A glutamate set among aromatic rings and a lysine distinguishes this site on the target, an (S)-ureidoglycine aminohydrolase cupin domain-containing protein.

Target sequence: MKNDQSRLVRIDAGPMKNPVPGKPRRPLSGDAAFRTVTAFEGNGGKAEAGVWESTAGVFQSNTTGYIEFGYIVEGSARLVDPDGTVHELTVGEAFVMPEGYTGRWEVDQFVKKIYFITRM

Starting minibinder, 91 residues: LEEERREMEDSLREARRLFRRAARLGPSAERERLRREGRAALRYAVGVYNEYFRDDPDAAAFFASHGLDPRADIHDEYIVFSEAAVDRLAQ

Predicted structure:
């Protein structure tokens, strides 16, 4: 078998196949449920790309140890910075959470993103 | 929750089998395939733990018997594994 890591990996943001379930580590309100498909893993597991979605809820984000690029492909959410600044994110909007970001997600109904993370 | 616990446990055992097989190989495409499959099975096991069993001490003990602390390996939105955690699982 040839090494597949030398080929382009496409990220399919359509219906998830065999998603990994999850819940927020730091929920604030509601009962958000996560589903994630990891489409790519590289650099010995330090780089990861995939698709993540969440149902309604409010939960803390904490990116200690990694940096995230995200791009909203379905639904909407707010990311709220520690100082209270609100960033409304809808389909077609991208963001970066720097290492150590501690804002919160607010999801009124549903949000889906494609993401890339790199771990330190 | 009986089916979910069985899925969690089976997936963790499968991850261990895959990492142990990979550890017996030198650098190769096959070794990397086994490690990718092992990480996928591990993610699934920890995901099920996080969704259904995060307050269950028996489930936590099952992970501990495999060298893992599933609370330390779950970050807010993502399930993250160090090489050290993988090595402990493969022992």
């Amino acid at each position: 078998m040839k090494n597949d890591q030398s080929r382009l990996v496409r990220i399919d943001a359509g219906p998830m196949k065999n998603p990994v379930p999850g819940k927020p580590r730091r929920p604030l309100s509601g009962d958000a449920a996560f589903r994630t498909v990891t489409a790519f893993e590289g650099n010995g597991g330090k780089a990861e790309a995939g698709v993540w979605e969440s149902t309604a809820g409010v939960f803390q984000s904490n990116t200690t140890g990694y940096i995230e690029f995200g791009y909203i492909v379905e639904g909407s959410a707010r990311l709220v910075d520690p100082d209270g600044t609100v960033h409304e994110l809808t389909v077609g909007e991208a963001f970066v959470m720097p290492e150590g970001y501690t804002g919160r997600w607010e999801v009124d109904q549903f949000v889906k993103k494609i993401y890339f993370i790199t771990r330190m | 929750l009986e089916e979910e616990r069985r899925e969690m446990e089976d997936s963790l055992r499968e991850a261990r089998r895959l990492f142990r097989r990979a550890a017996r190989l030198g650098p190769s495409a096959e070794r990397e395939r086994l490690r990718r499959e092992g990480r996928a099975a591990l993610r699934y096991a920890v995901g099920v733990y996080n969704e259904y069993f995060r307050d269950d001490p028996d489930a936590a003990a099952f992970f501990a018997s495999h060298g893992l602390d599933p609370r330390a390996d779950i970050h807010d939105e993502y399930i993250v594994f160090s090489e050290a955690a993988v090595d402990r699982l493969a022992q």

That glutamate is the target's E68, and its neighbors include W52, Y66 and K113. The binder meets them with a loop carrying E77 and Y78, while its second helix runs past the target's E41 and P21. All structures here, and the effect of each change, come from computational prediction rather than measurement. Each variant is built on the current lead, the best design so far, and compared with it.

## Variant 1: R39Y

R39Y reduces predicted binding. In the binder's second helix, R39 lies against the target's E41 and forms a salt bridge with it. Tyrosine has no positive charge to offer that carboxylate, which may be why the variant cannot be placed reliably on the target.

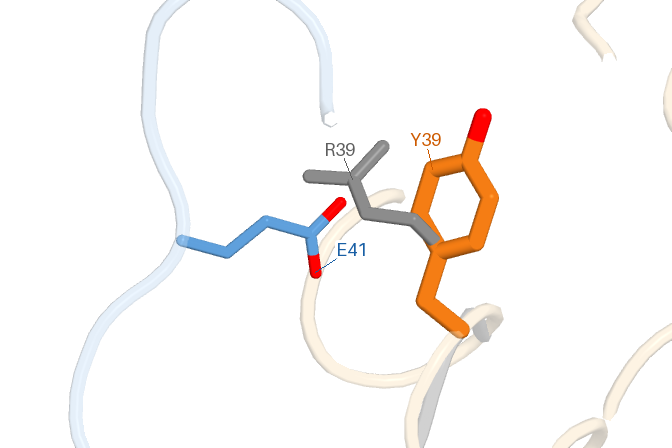
R39Y overlaid on the earlier pose near target E41, with the old side chain gray, the new one orange and the target blue. Throughout, dashed lines are the polar contacts of just the one model drawn; the text goes by what most predictions agree on, which may be fewer bonds.

## Variant 2: G47Y

G47Y underperforms in silico. This helix glycine only grazes the target's V20, P21 and G22, and with tyrosine the binding arrangement becomes uncertain. A lightly contacting glycine does not necessarily mark a cavity: the target may pass too close to admit a ring.

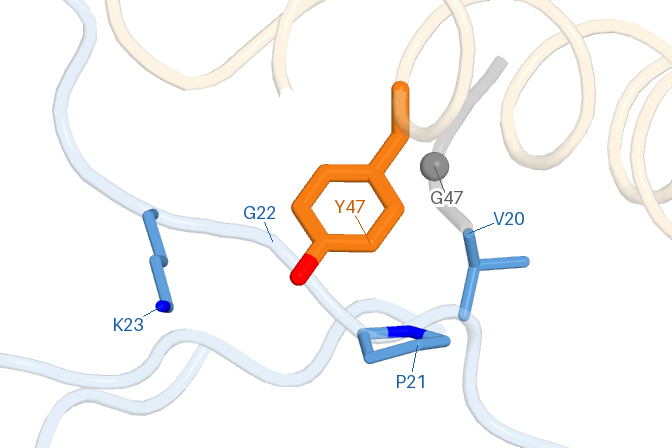
G47Y beside target V20, P21, G22 and K23.

## Variant 3: V48E+E83R

Predicted binding is reduced with V48E+E83R. The binder's V48 brushes target P21, and its E83, in the fourth helix, brushes target G44. The variant yields no dependable complex. A charge beside the nonpolar proline ring could be costly, but the two changes cannot be judged separately here.

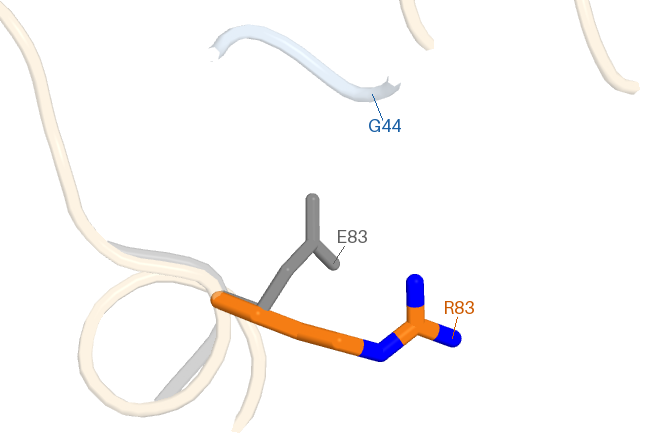
E83R near target G44, overlaid on the earlier pose.

## Variant 4: E83N

E83N also underperforms in silico. It replaces an acid with a shorter, neutral amide and leaves the binder's placement in doubt. The glutamate's faint contact with target G44 does not explain the result.

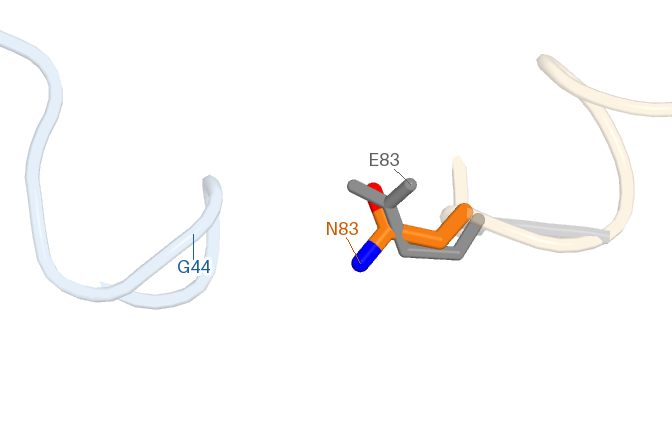
E83N superimposed on the earlier pose beside target G44.

## Variant 5: Y78H

Y78H greatly improves predicted binding and becomes the current lead. The loop tyrosine rests against target Y66, E68, Y115 and I117, hydrogen bonding to E68 and K113. Histidine keeps those bonds and nestles among target W52, Y66 and Y115.

Its smaller ring may let the whole loop settle better: binder H75 now meets target Y66, binder D76 meets target Q60, and the backbone of binder E77 bonds to target W52. The gain comes despite a lost salt bridge between binder R43 and target E48.

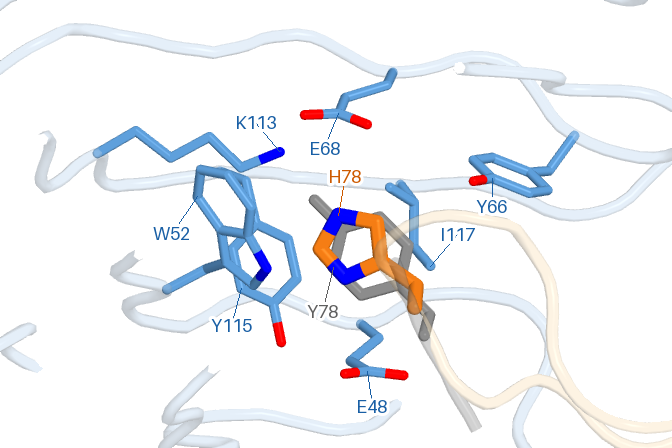
Y78H among target W52, Y66, E68, K113, Y115 and I117.

## Variant 6: E51D

With E51D, predicted binding is sharply reduced. In the current lead, E51 extends from the second helix to lie against target P21 and K23; with aspartate, no trustworthy arrangement emerges. The charge is the same but the side chain is one carbon shorter, suggesting that reach matters here.

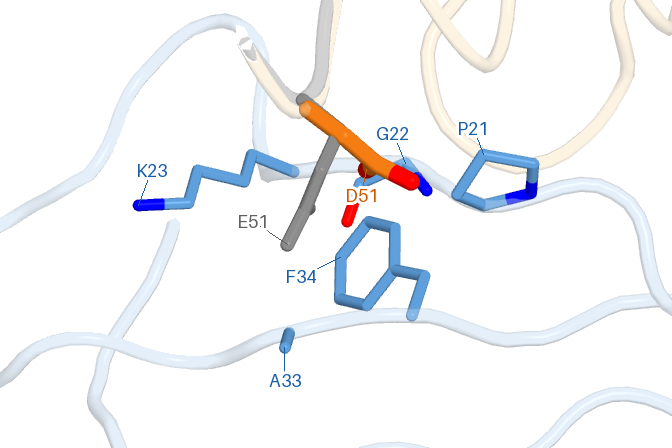
E51D overlaid on the earlier pose near target P21, G22 and K23.

## Variant 7: E32D+N50E

E32D+N50E leaves predicted binding essentially unchanged. Both positions lie in the binder's second helix. Shortening E32 removes a marginal contact with target G44, while E50 rests on target G22, where asparagine only skims G22 and K23. These small shifts may be neutral or may cancel, and neither change is kept.

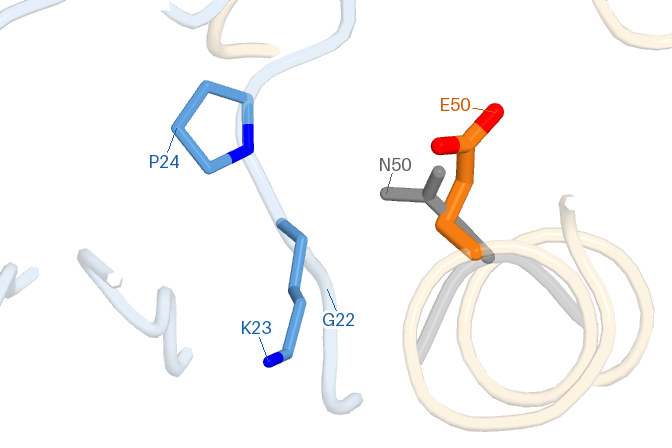
N50E beside target G22, K23 and P24.

## Variant 8: E77M

E77M underperforms the current lead in silico. The loop glutamate lies against target F34 and W52, bonds to W52 through its backbone, and hydrogen bonds to S61 and W105. It also sits near the like charge of target E68.

Methionine removes that repulsion and contacts target W52, F59, M97 and W105, but the hydrogen bonds disappear. They seem to be worth more than the added nonpolar contact.

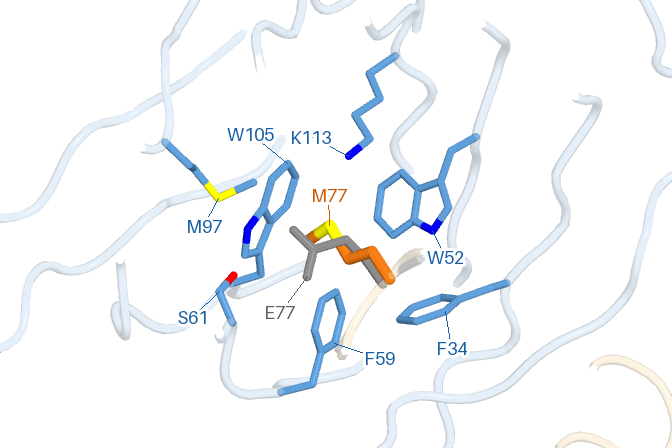
E77M among target F34, W52, F59, S61, M97 and W105.

## Variant 9: H78D

Predicted binding is greatly reduced by H78D, and the complex is no longer well defined. The binder's histidine offers a ring to target W52, Y66 and Y115 and hydrogen bonds to E68 and K113. Aspartate lacks the ring and would bring negative charge toward E68, both plausible costs.

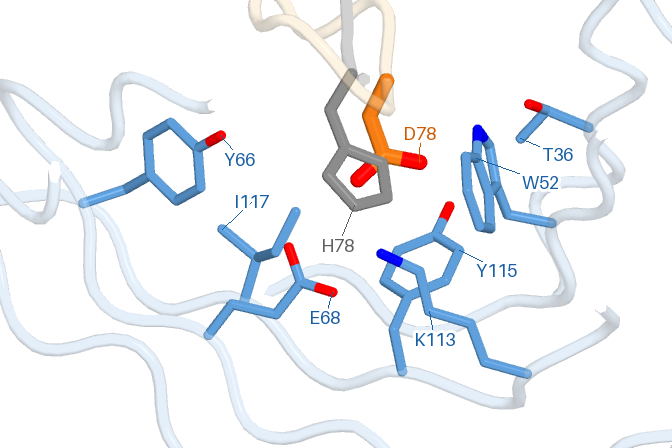
H78D with target W52, Y66, E68, K113 and Y115.

## Variant 10: E77S

E77S underperforms by a wide margin in silico, with no reliable placement of the binder. Serine is probably too short to reproduce glutamate's bonds to target S61 and W105, and too small to cover F34 and W52. Methionine at least supplies bulk, which may account for its milder loss.

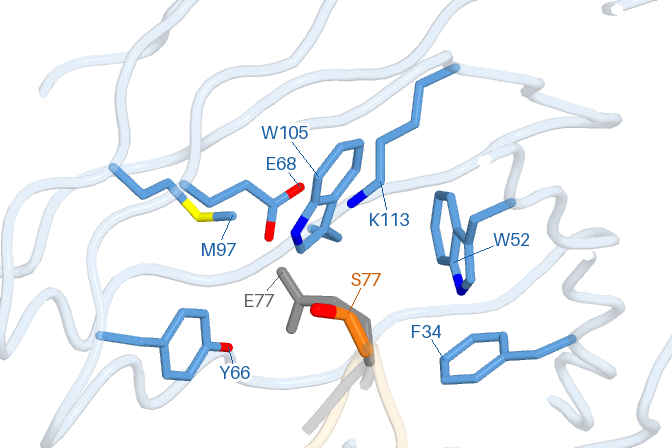
E77S with target F34, W52, E68, W105 and K113.

## Variant 11: R39E+R54L

R39E+R54L strongly reduces predicted binding. Binder R39 pairs with target E41, while the loop residue R54 leans on target K23 and bonds to the backbone of P24. The variant has no convincing bound arrangement. Charge reversal at one position and loss of a hydrogen bond donor at the other could both contribute.

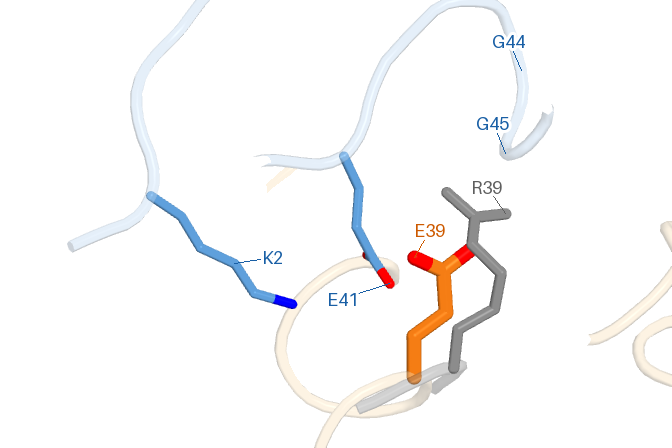
R39E near target K2, E41, G44 and G45.

## Variant 12: D76L+V80D

In silico, D76L+V80D underperforms badly, leaving the binding geometry unresolved. Binder D76 forms a salt bridge with target R26, touches Q60 and S61, and bonds to the backbone of N62. Binder V80 lies against target Y66 and R119. Leucine cannot make aspartate's polar bonds, and aspartate lacks valine's nonpolar surface, so either change could be responsible.

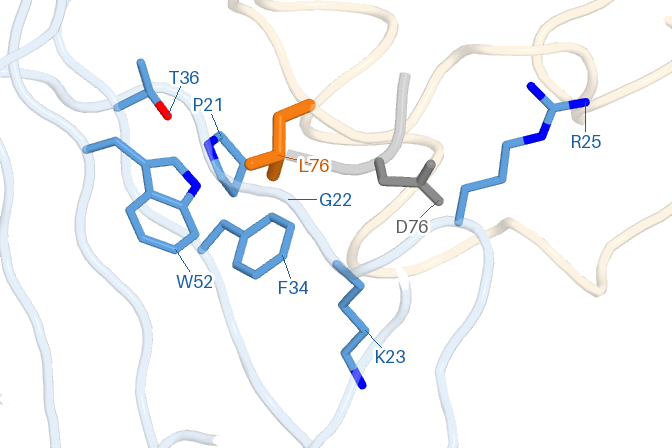
D76L overlaid on the earlier pose, with target K23, R25, F34 and W52.

## Variant 13: N50S

N50S outperforms the current lead in silico and is carried forward. Where asparagine only skims target G22 and K23, serine hydrogen bonds to the backbone of K23. Binder E51 also gains a bond to the backbone of target G22, and binder D76 settles against target R26. A short hydroxyl side chain appears to suit this spacing better than asparagine or glutamate.

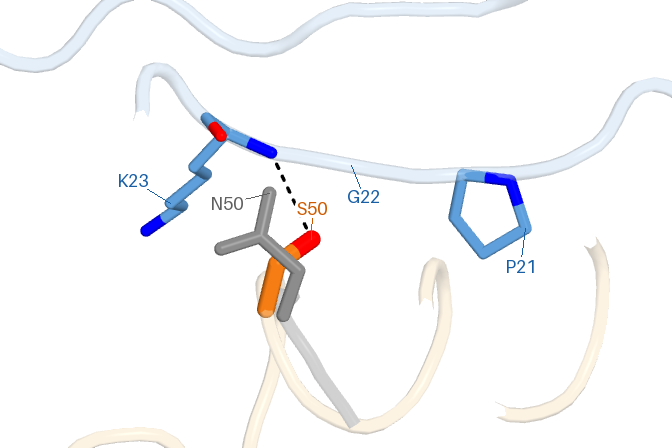
N50S beside target P21, G22 and K23.

## Variant 14: Y44I+R54W

Y44I+R54W reduces predicted binding. The binder's helix residue Y44 covers target V20 and P21, whereas isoleucine hardly reaches V20. At binder position 54, tryptophan still touches target R25 but loses arginine's bonds to the backbone of P24 and R25. Either loss may matter, and a restored salt bridge from binder R43 to target E48 does not compensate.

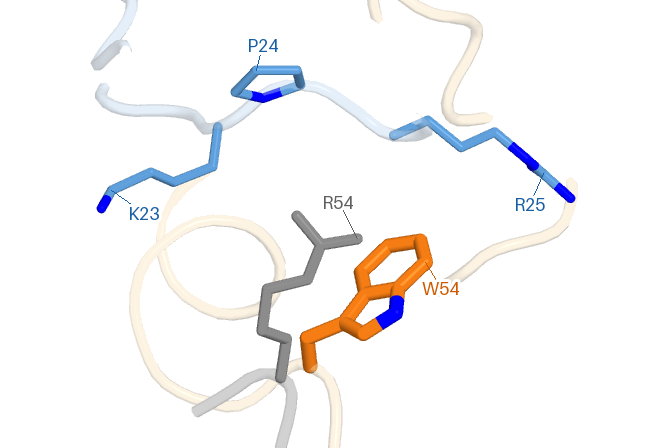
R54W beside target K23, P24 and R25.

## Variant 15: R36I+R39E

With R36I+R39E, predicted binding is severely reduced. Binder position 36, in the second helix, contacts target E41 as either arginine or isoleucine. At position 39, a salt bridge with E41 gives way to two acids close together. Repulsion is the likelier cause and fits the other losses of R39, although R39E is not tested alone.

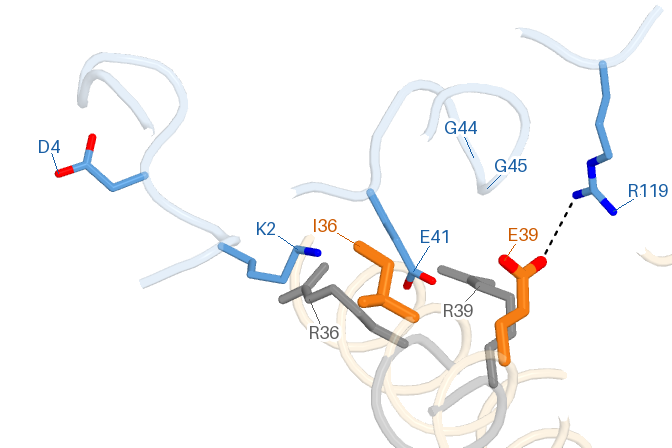
R36I+R39E with target K2, D4, E41, G44, G45 and R119.

## Variant 16: R71E+F81I

Predicted binding is improved by R71E+F81I, and both loop changes enter the current lead. Binder position 71 keeps its backbone bond to target R25. The backbone of binder I81 now bonds to target R119, which phenylalanine only grazes. Elsewhere, binder R36 gains contact with target Q5, while binder D76 lies less closely against target R26.

An acid may suit the nearby target arginines, and isoleucine may position the backbone better, but the credit cannot be divided.

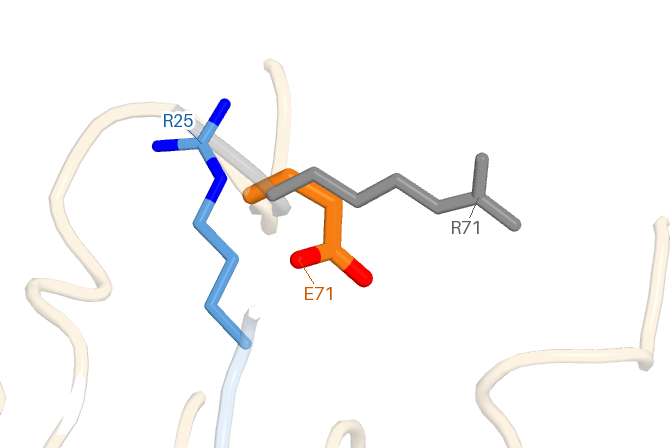
R71E beside target R25.

## Variant 17: H75D

H75D underperforms in silico. Both histidine and aspartate rest on target Y66 from the binder's loop. Binder E77 even gains a salt bridge with target K113, while binder R36 loses contact with target Q5. The contacts give no clear explanation, though a ring may be a better partner for tyrosine than a carboxylate is.

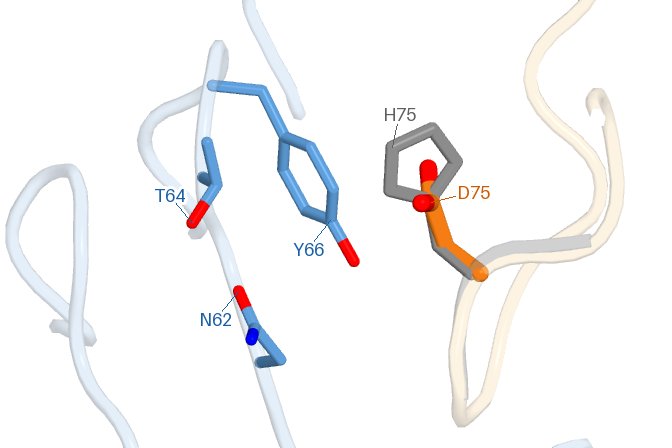
H75D near target N62, T64 and Y66.

## Variant 18: R43W+I81D

R43W+I81D greatly reduces predicted binding and gives no dependable complex. In the current lead, the helix residue R43 lies on target T38 and pairs with E41, while the backbone of binder I81 bonds to target R119. Tryptophan cannot keep the salt bridge, and aspartate may reshape the loop; their separate effects are unknown.

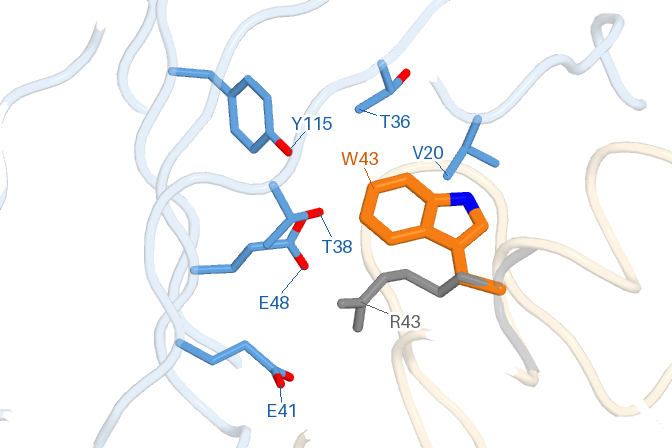
R43W overlaid on the earlier pose near target T38, E41 and E48.

## What the target wants

The best design overall carries N50S+R71E+Y78H+F81I and far outperforms the starting design in silico.

Final sequence: LEEERREMEDSLREARRLFRRAARLGPSAERERLRREGRAALRYAVGVYSEYFRDDPDAAAFFASHGLDPEADIHDEHIVISEAAVDRLAQ

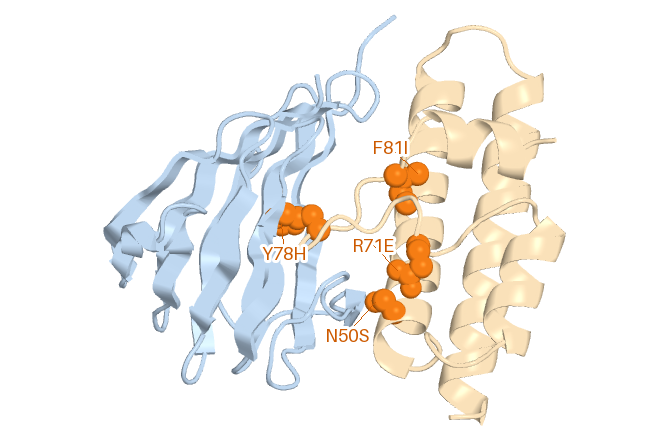
The final complex, with the target pale blue, the binder pale orange and side chains that differ from the start as orange spheres.

The predictions favor a binder loop that brings hydrogen bonding groups into the target's aromatic patch. At position 78, histidine is preferred to tyrosine and aspartate, combining a compact ring with bonds to target E68 and K113. Position 77 favors glutamate, both long and polar, reaching target S61 and W105. Position 75 favors histidine over aspartate against target Y66.

Along the binder's second helix, the predictions favor arginine at 39 opposite target E41, glycine at 47, serine at 50 to meet the target backbone, and the full length of glutamate at 51. Evidence from paired changes, which is less certain, supports the binder's R43 and R54 for polar bonds, D76 opposite target R26, Y44 and V80 for nonpolar contact, and E71 together with I81.

The modelled results argue against acids facing target E41 or at binder positions 75 and 78, a bulky ring at 47, and shorter side chains at 51 or 77. They also discourage giving up an established hydrogen bond or salt bridge for nonpolar bulk, even where the surrounding target surface is aromatic.